Improving a nanobody against a Planctomycetaceae helix-turn-helix domain protein

The target is a helix-turn-helix domain protein from Planctomycetaceae: MCDALRPARIDPDGIYHEGRAALLLNLPTATLQRARRENRLRYTRQGRAILYRGQWLLDWLEYDAHPAAEGRSDG

The starting nanobody, numbered sequentially rather than by an antibody scheme, is: QVQLQESGGGLVQAGGSLRLSCAASGISISYKVMAWYRQTPGKQRERIAIIRKDGDTDYVDSVKGRFTISRDDAKNTMYLQMNSLIPEDTAVYYCNLLAEEDGIHYLFWGRGTQVTVSS

Folding the sequences together gives this model.
């Protein structure tokens, strides 16, 4: 019932299916889908599954980009 | 117990301003990544502003120049100053905080505050 009272625990080395990642982050799946389509969230595919490493989710949450976008100099 | 409490929402006419607050308890906001998200009915929740560990900030294009994220470490509170509001800014606004302990990251959400901009 009160899942929003628990913090999401993100292990940088963890592997997360897209649906689980969305539930974990308390964000709509469409938000993740748009981010990966626009190359702001790194992902991998295994068959029909979209998978994320925890570090990729963290990079996206902090920088709204892949790790190479540090600094955001194009501002 | 970590808690984030948003306040400052409400009804405002187009062109007006509001200042949202996100008061944290149970954790220091110093050197943490914090952000504001918003969600409108029938649309996805989107991040609109972020303040990083070093104080660097970033915004989505739709709010650049109108919204300003900041924080006051002494009051353990993050702010969102919203100017030149338009009806499409109508949404529930959520703050969040990303913390790290021993290599594991924890994402905390506030409960949200409603902002309604009338034309």
């Amino acid at each position: 019932m009160c899942d929003a009272l628990r913090p999401a625990r993100i292990d940088p080395d963890g592997i997360y299916h897209e649906g689980r990642a969305a539930l974990l982050l308390n964000l709509p799946t469409a938000t993740l889908q748009r981010a990966r389509r626009e190359n702001r969230l790194r992902y991998t595919r295994q068959g029909r599954a979209i998978l994320y490493r925890g570090q990729w989710l963290l990079d996206w949450l902090e920088y709204d980009a892949h790790p190479a976008a540090e600094g955001r100099s194009d501002g | 117990q970590v808690q984030l409490q948003e306040s400052g929402g409400g009804l405002v006419q187009a062109g007006g301003s509001l200042r949202l607050s996100c008061a944290a308890s149970g954790i220091s906001i110093s050197y943490k990544v914090m952000a504001w998200y918003r969600q409108t009915p029938g649309k996805q929740r989107e991040r609109i502003a972020i303040i990083r560990k070093d104080g660097d900030t970033d915004y989505v294009d739709s709010v650049k120049g109108r919204f300003t994220i900041s924080r006051d470490d002494a009051k353990n509170t993050m702010y969102l100053q919203m100017n030149s509001l338009i009806p499409e800014d109508t949404a529930v606004y959520y703050c969040n905080l990303l913390a790290e302990e021993d290599g594991i990251h924890y994402l905390f959400w506030g409960r949200g505050t409603q902002v309604t901009v009338s034309s």

All structures and binding changes here are computed predictions, not measurements.

The first variant makes the swaps K32P and K53R, and predicted affinity stays about the same. Neither position, in CDR1 and CDR2 respectively, holds a steady contact with the target before or after. The starting design remains the incumbent.

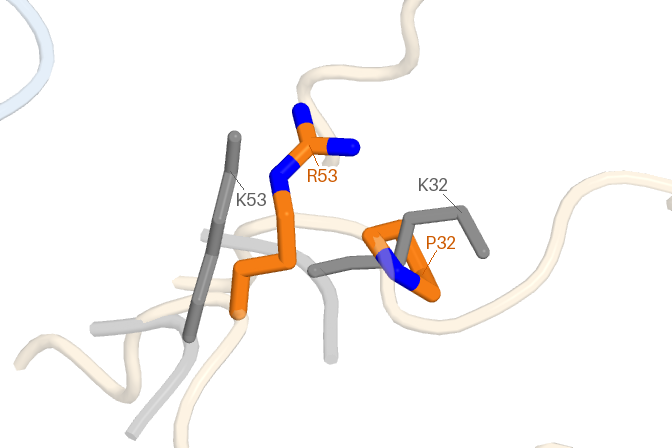
K32P and K53R, with old side chains in gray and new ones in orange; target residues, blue in these close-ups, are too distant to appear. Each close-up shows one of several predicted models, with close polar atoms joined by dashes; the text goes by what most predictions agree on, which may be fewer bonds.

With L107V and F108T in CDR3, the modelled interaction gets weaker. In the incumbent, Leu107 hydrogen-bonds backbone to backbone with the target's Ala8 and rests against its Leu25, while Phe108 covers its Pro7. Both replacements are smaller and probably bury less nonpolar surface, and the model no longer places the nanobody reliably.

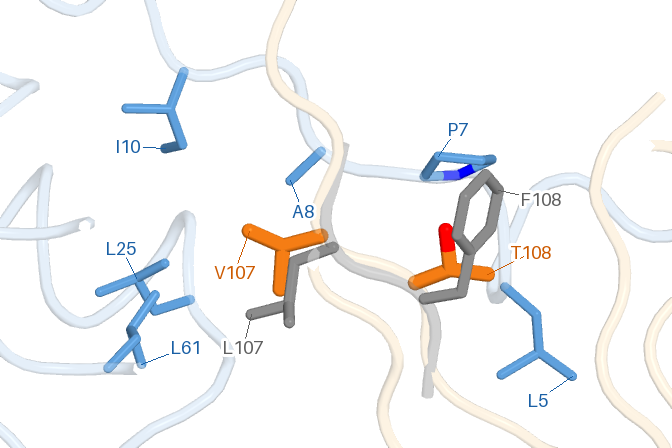
L107V and F108T beside the target's Pro7, Ala8, Leu25 and Leu61.

D56T with H105Y is predicted to be helpful. Position 56, in CDR2, stays clear of the target. Tyr105 keeps the histidine's backbone hydrogen bond to the target's Ile10 and its packing against Leu58, and also reaches Pro12. Nearby, the nanobody's Leu107 picks up the target's Leu61. A larger ring lying against proline is a plausible source of the gain, though the swaps are not tested apart. Both carry forward in the new incumbent.

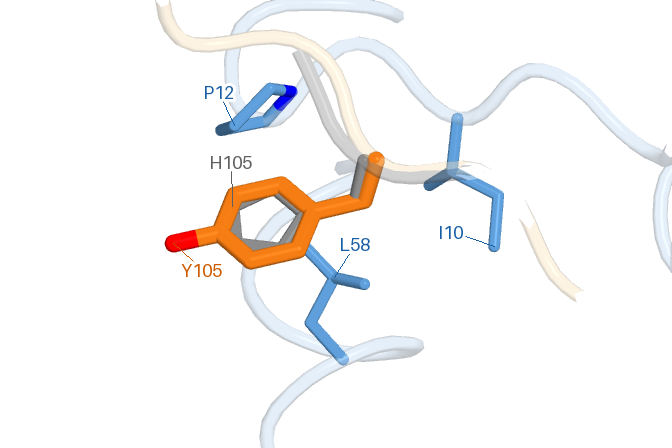
H105Y with the target's Ile10, Pro12 and Leu58.

Predicted affinity falls sharply with R52F, I104Y and L107D, and no dependable pose remains. Arg52 in CDR2 had lain against the target's Glu62 and Tyr63, and Ile104 in CDR3 against its Arg9 and Asp11. Asp107 would bring a charge between the target's Leu25 and Leu61, which is usually costly, but any of the three could contribute.

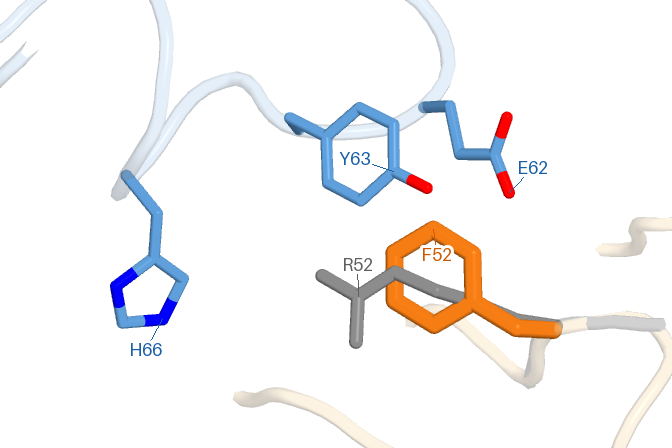
R52F, laid onto the earlier design's pose, near the target's Glu62, Tyr63 and His66.

The variant with V33R, Y105V and L107F is much less likely to bind, by the model. Val33 in CDR1 had touched the target's Glu62, but with no settled pose there is no sign that arginine pairs with that acid. Valine at 105 gives up the ring that reached the target's Pro12, and phenylalanine may be too bulky for the site that Leu107 fills.

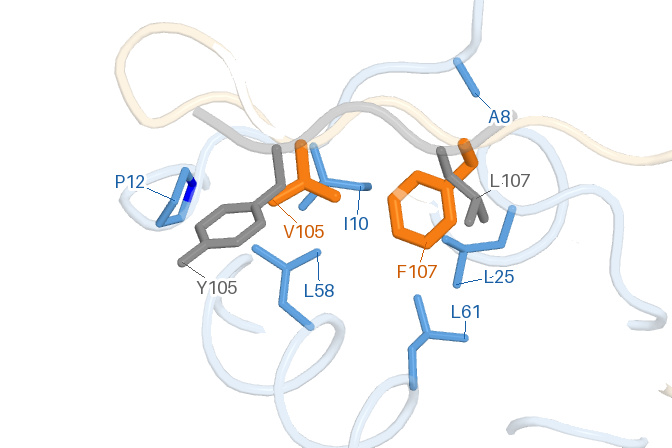
Y105V and L107F among the target's Ile10, Pro12, Leu25, Leu58 and Leu61.

Combining Y105H with L107Q is predicted to be very harmful, and the model finds no convincing placement. Histidine at 105 supported a pose in the starting design, so suspicion falls mainly on Gln107, whose polar amide would face the target's Leu25 and Leu61.

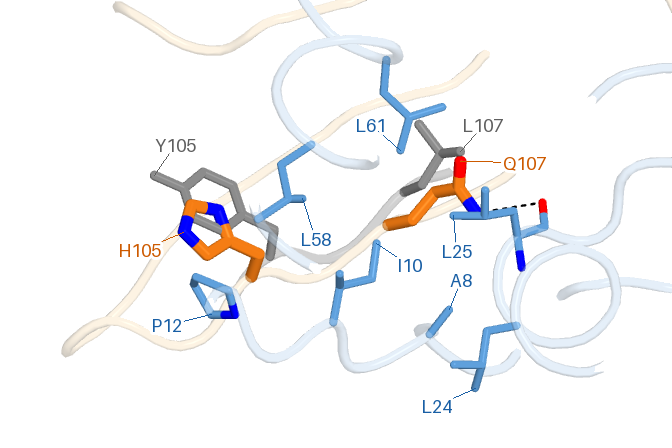
Y105H and L107Q near the target's Ile10, Pro12, Leu25 and Leu61.

After V33K and L107V, the modelled interaction is far weaker, with no reliable pose. Lysine replaces the compact valine beside the target's Glu62, and Val107 may be too short to span its Leu25 and Leu61. Both variants carrying Val107 lose the pose, although each has a second swap.

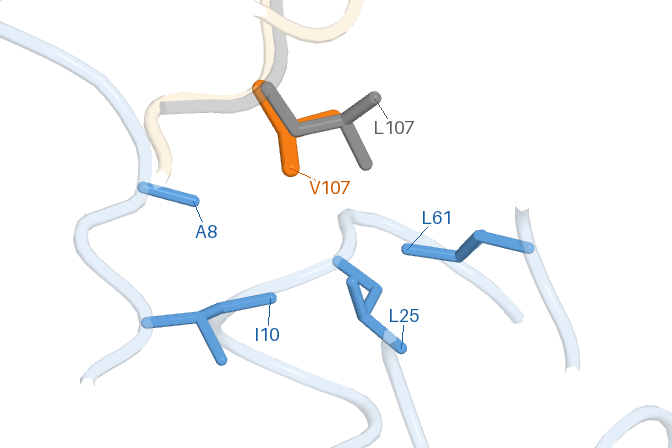
L107V with the target's Ala8, Ile10, Leu25 and Leu61.

S28T and V33P, both in CDR1, make predicted affinity rise. Position 28 has no lasting contact either way, and Pro33 sits against the target's Glu62 as valine did. The differences appear in CDR2, where Ile50 shifts from the target's Glu62 to its Tyr63 and the backbone of Lys53 gains a hydrogen bond to Glu62. Proline restricts the backbone and may help seat the neighbouring loop, but that is an inference. This variant becomes the incumbent.

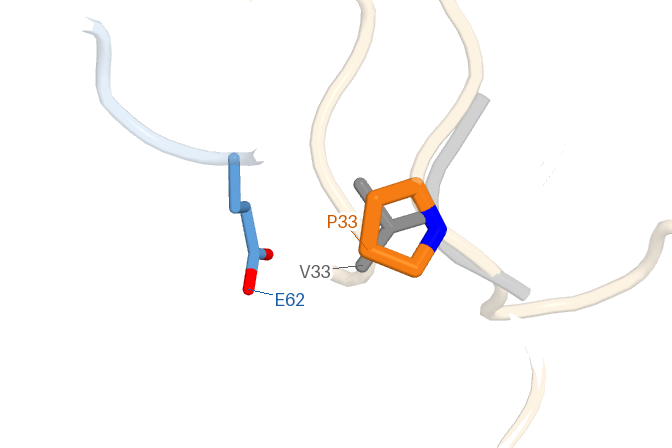
V33P against the target's Glu62.

The trio R52M, L98W and Y105V is predicted to be strongly harmful and leaves the placement uncertain. Methionine lacks the donors that arginine offers the backbone of the target's Glu62. Tryptophan may crowd the spot where Leu98, in CDR3, meets the target's Leu58 and Leu61, and valine again removes the ring at 105.

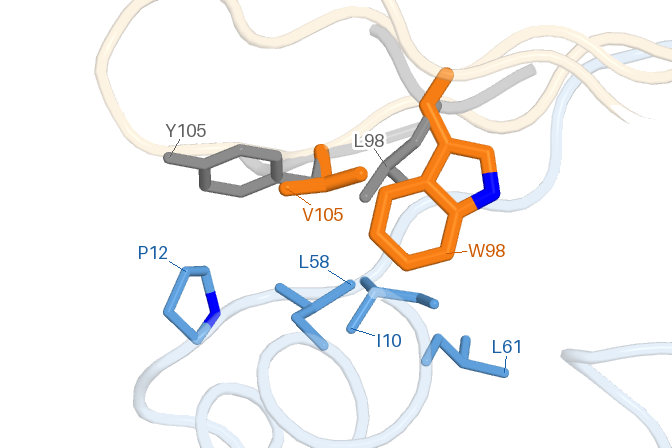
L98W and Y105V near the target's Ile10, Pro12, Leu58 and Leu61.

With I104R and Y105L, the nanobody is much less likely to bind, by the model, and its pose is unresolved. Arginine at 104 could attract the target's Asp11, but might equally be repelled by its Arg9, both of which isoleucine had touched. Leucine at 105 is still hydrophobic, yet lacks a flat face for the target's Pro12.

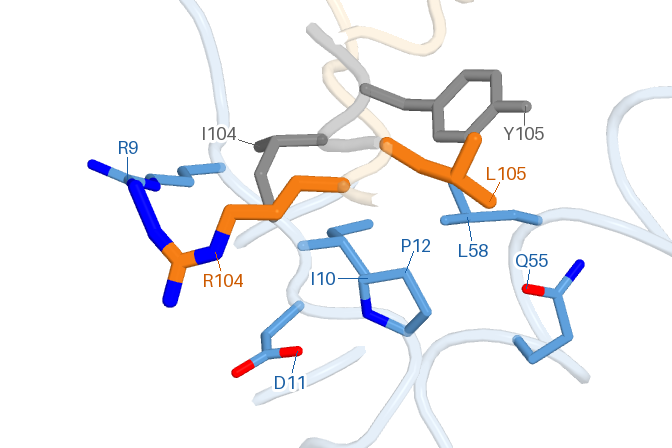
I104R and Y105L by the target's Arg9, Asp11, Pro12 and Leu58.

K32P with D58G is predicted to be harmless, with no clear gain. Neither nanobody position engages the target steadily. Elsewhere, Ile50 moves back from the target's Tyr63 to Glu62, and the framework's Arg45 lets go of the target's Leu27 and Thr31, at little apparent cost. The incumbent stays.

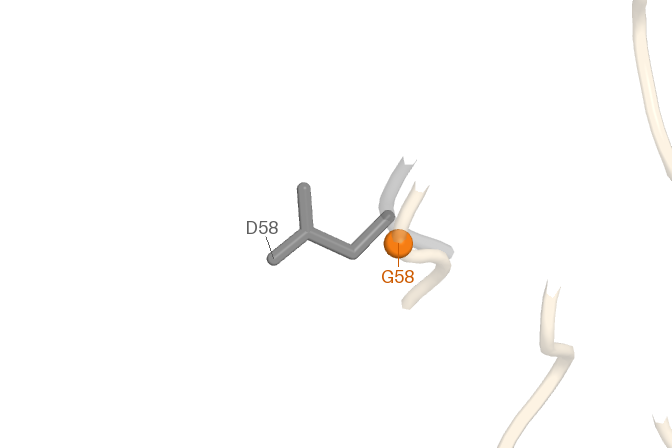
D58G, with no target residue close enough to be drawn.

I50L and Y105F send predicted affinity steeply down. Phe105 keeps tyrosine's contacts with the target's Ile10, Pro12 and Leu58, and Leu50 touches Glu62 as well as Tyr63, so the local contacts do not explain the drop. The visible loss is at the framework's Arg47, which gives up its hydrogen bond to the backbone of the target's Leu61 and its packing on Leu61 and Asp64. Either the reshaped side chain at 50 or the missing hydroxyl at 105 could be responsible.

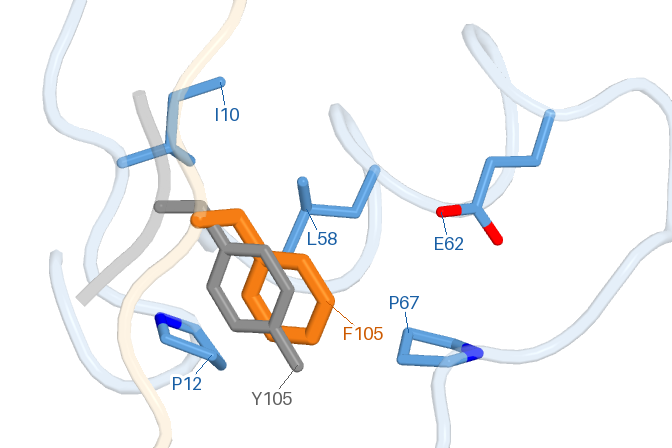
Y105F with the target's Ile10, Pro12, Leu58 and Glu62.

The modelled interaction gets much weaker with Y105W and Y106D. Trp105 retains the same target partners as tyrosine. Asp106 still touches the target's Pro7 and trades packing on Arg9 for a salt bridge with it. That ion pair may be poor compensation for an aromatic ring covering both residues, or tryptophan may fit less well than its contacts suggest.

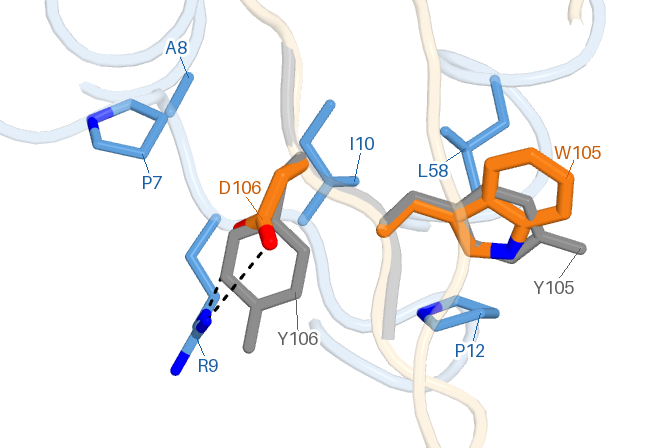
Y105W and Y106D along the target's Pro7, Arg9, Ile10, Pro12 and Leu58.

G103I, Y106E and L107N together are predicted to be very harmful, and the model cannot settle on a pose. Gly103 in CDR3 only grazed the target's Pro12, but its flexibility may matter to the loop. The other swaps put polar groups where Tyr106 covered the target's Pro7 and Arg9, and where Leu107 met its Leu25 and Leu61.

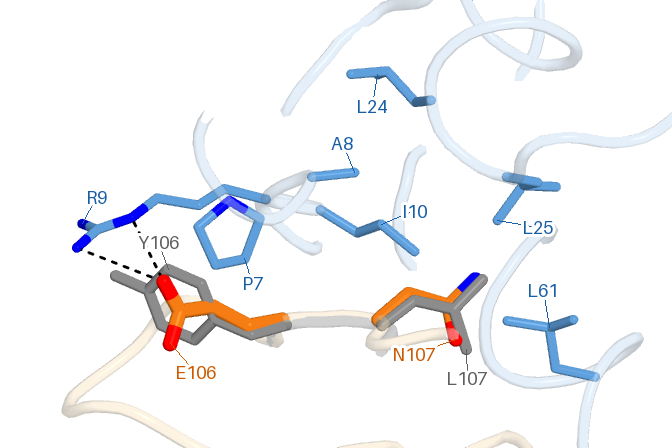
Y106E and L107N near the target's Pro7, Arg9, Leu25 and Leu61.

Y31S, K53R and D58G make the nanobody more likely to bind, by the model. Its positions 31 and 58 have no steady contact before or after. Arg53 keeps the backbone hydrogen bond to the target's Glu62 and adds packing and a salt bridge with it. K53R brought no gain alongside K32P in the starting design, so it may pay off only once CDR2 lies against Glu62, though the other swaps could share the credit. All three enter the new incumbent.

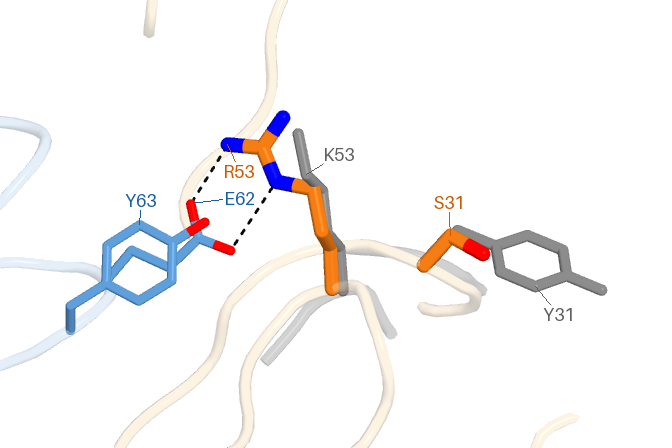
Y31S and K53R, with the target's Glu62 and Tyr63.

Under R52F and L107Y, predicted affinity falls a long way and no trustworthy pose is left. Arg52 had been hydrogen-bonding to the backbone of the target's Glu62 and Tyr63, which a phenylalanine side chain cannot do. Tyrosine may also overfill the space beside the target's Leu25 and Leu61.

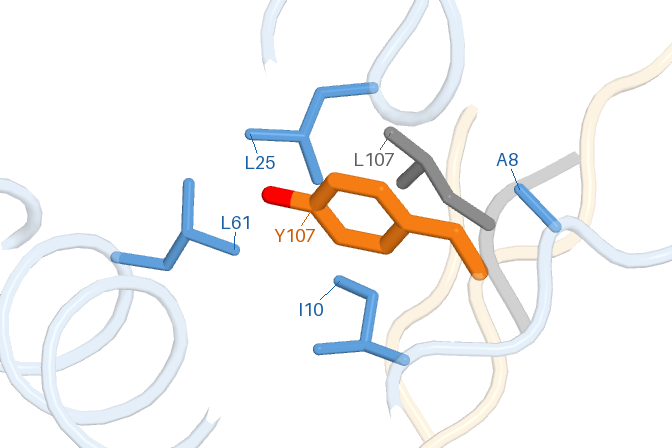
L107Y with the target's Ala8, Ile10, Leu25 and Leu61.

The best design overall carries S28T, Y31S, V33P, K53R, D56T, D58G and H105Y. It is predicted to bind far better than the start, with moderate confidence in the modelled interface: QVQLQESGGGLVQAGGSLRLSCAASGITISSKPMAWYRQTPGKQRERIAIIRRDGTTGYVDSVKGRFTISRDDAKNTMYLQMNSLIPEDTAVYYCNLLAEEDGIYYLFWGRGTQVTVSS

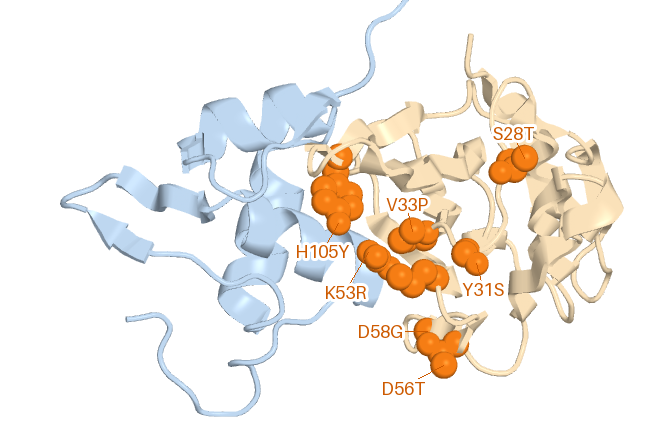
The final complex, with the target in pale blue, the nanobody in pale orange and side chains that differ from the start as orange spheres.

The predictions favor a CDR3 that pairs with the target's strand at Ala8 and Ile10, through the backbone of positions 107 and 105, and covers the nonpolar surface alongside. That means leucine at 107 for the target's Leu25 and Leu61, tyrosine at 105 for Pro12 and Leu58, and tyrosine at 106 for Pro7 and Arg9, supported by the nanobody's Leu98, Ile104 and Phe108.

Around the target's Glu62 and Tyr63, they favor a compact proline at 33, isoleucine at 50 and arginines at 52 and 53 for hydrogen bonding and charge pairing. The framework contributes too, with Arg47 reaching the target's Trp60, Leu61 and Asp64, and Tyr37, Gln44, Arg45 and Trp109 meeting its stretch from Leu25 to Thr31.

The modelled results argue against smaller, polar or aromatic residues at 107, replacing the tyrosine at 105, acids at 106, long basic side chains at 33 and nonpolar ones at 52. Each was tried only alongside other swaps, so these cautions rest on recurring patterns rather than isolated effects.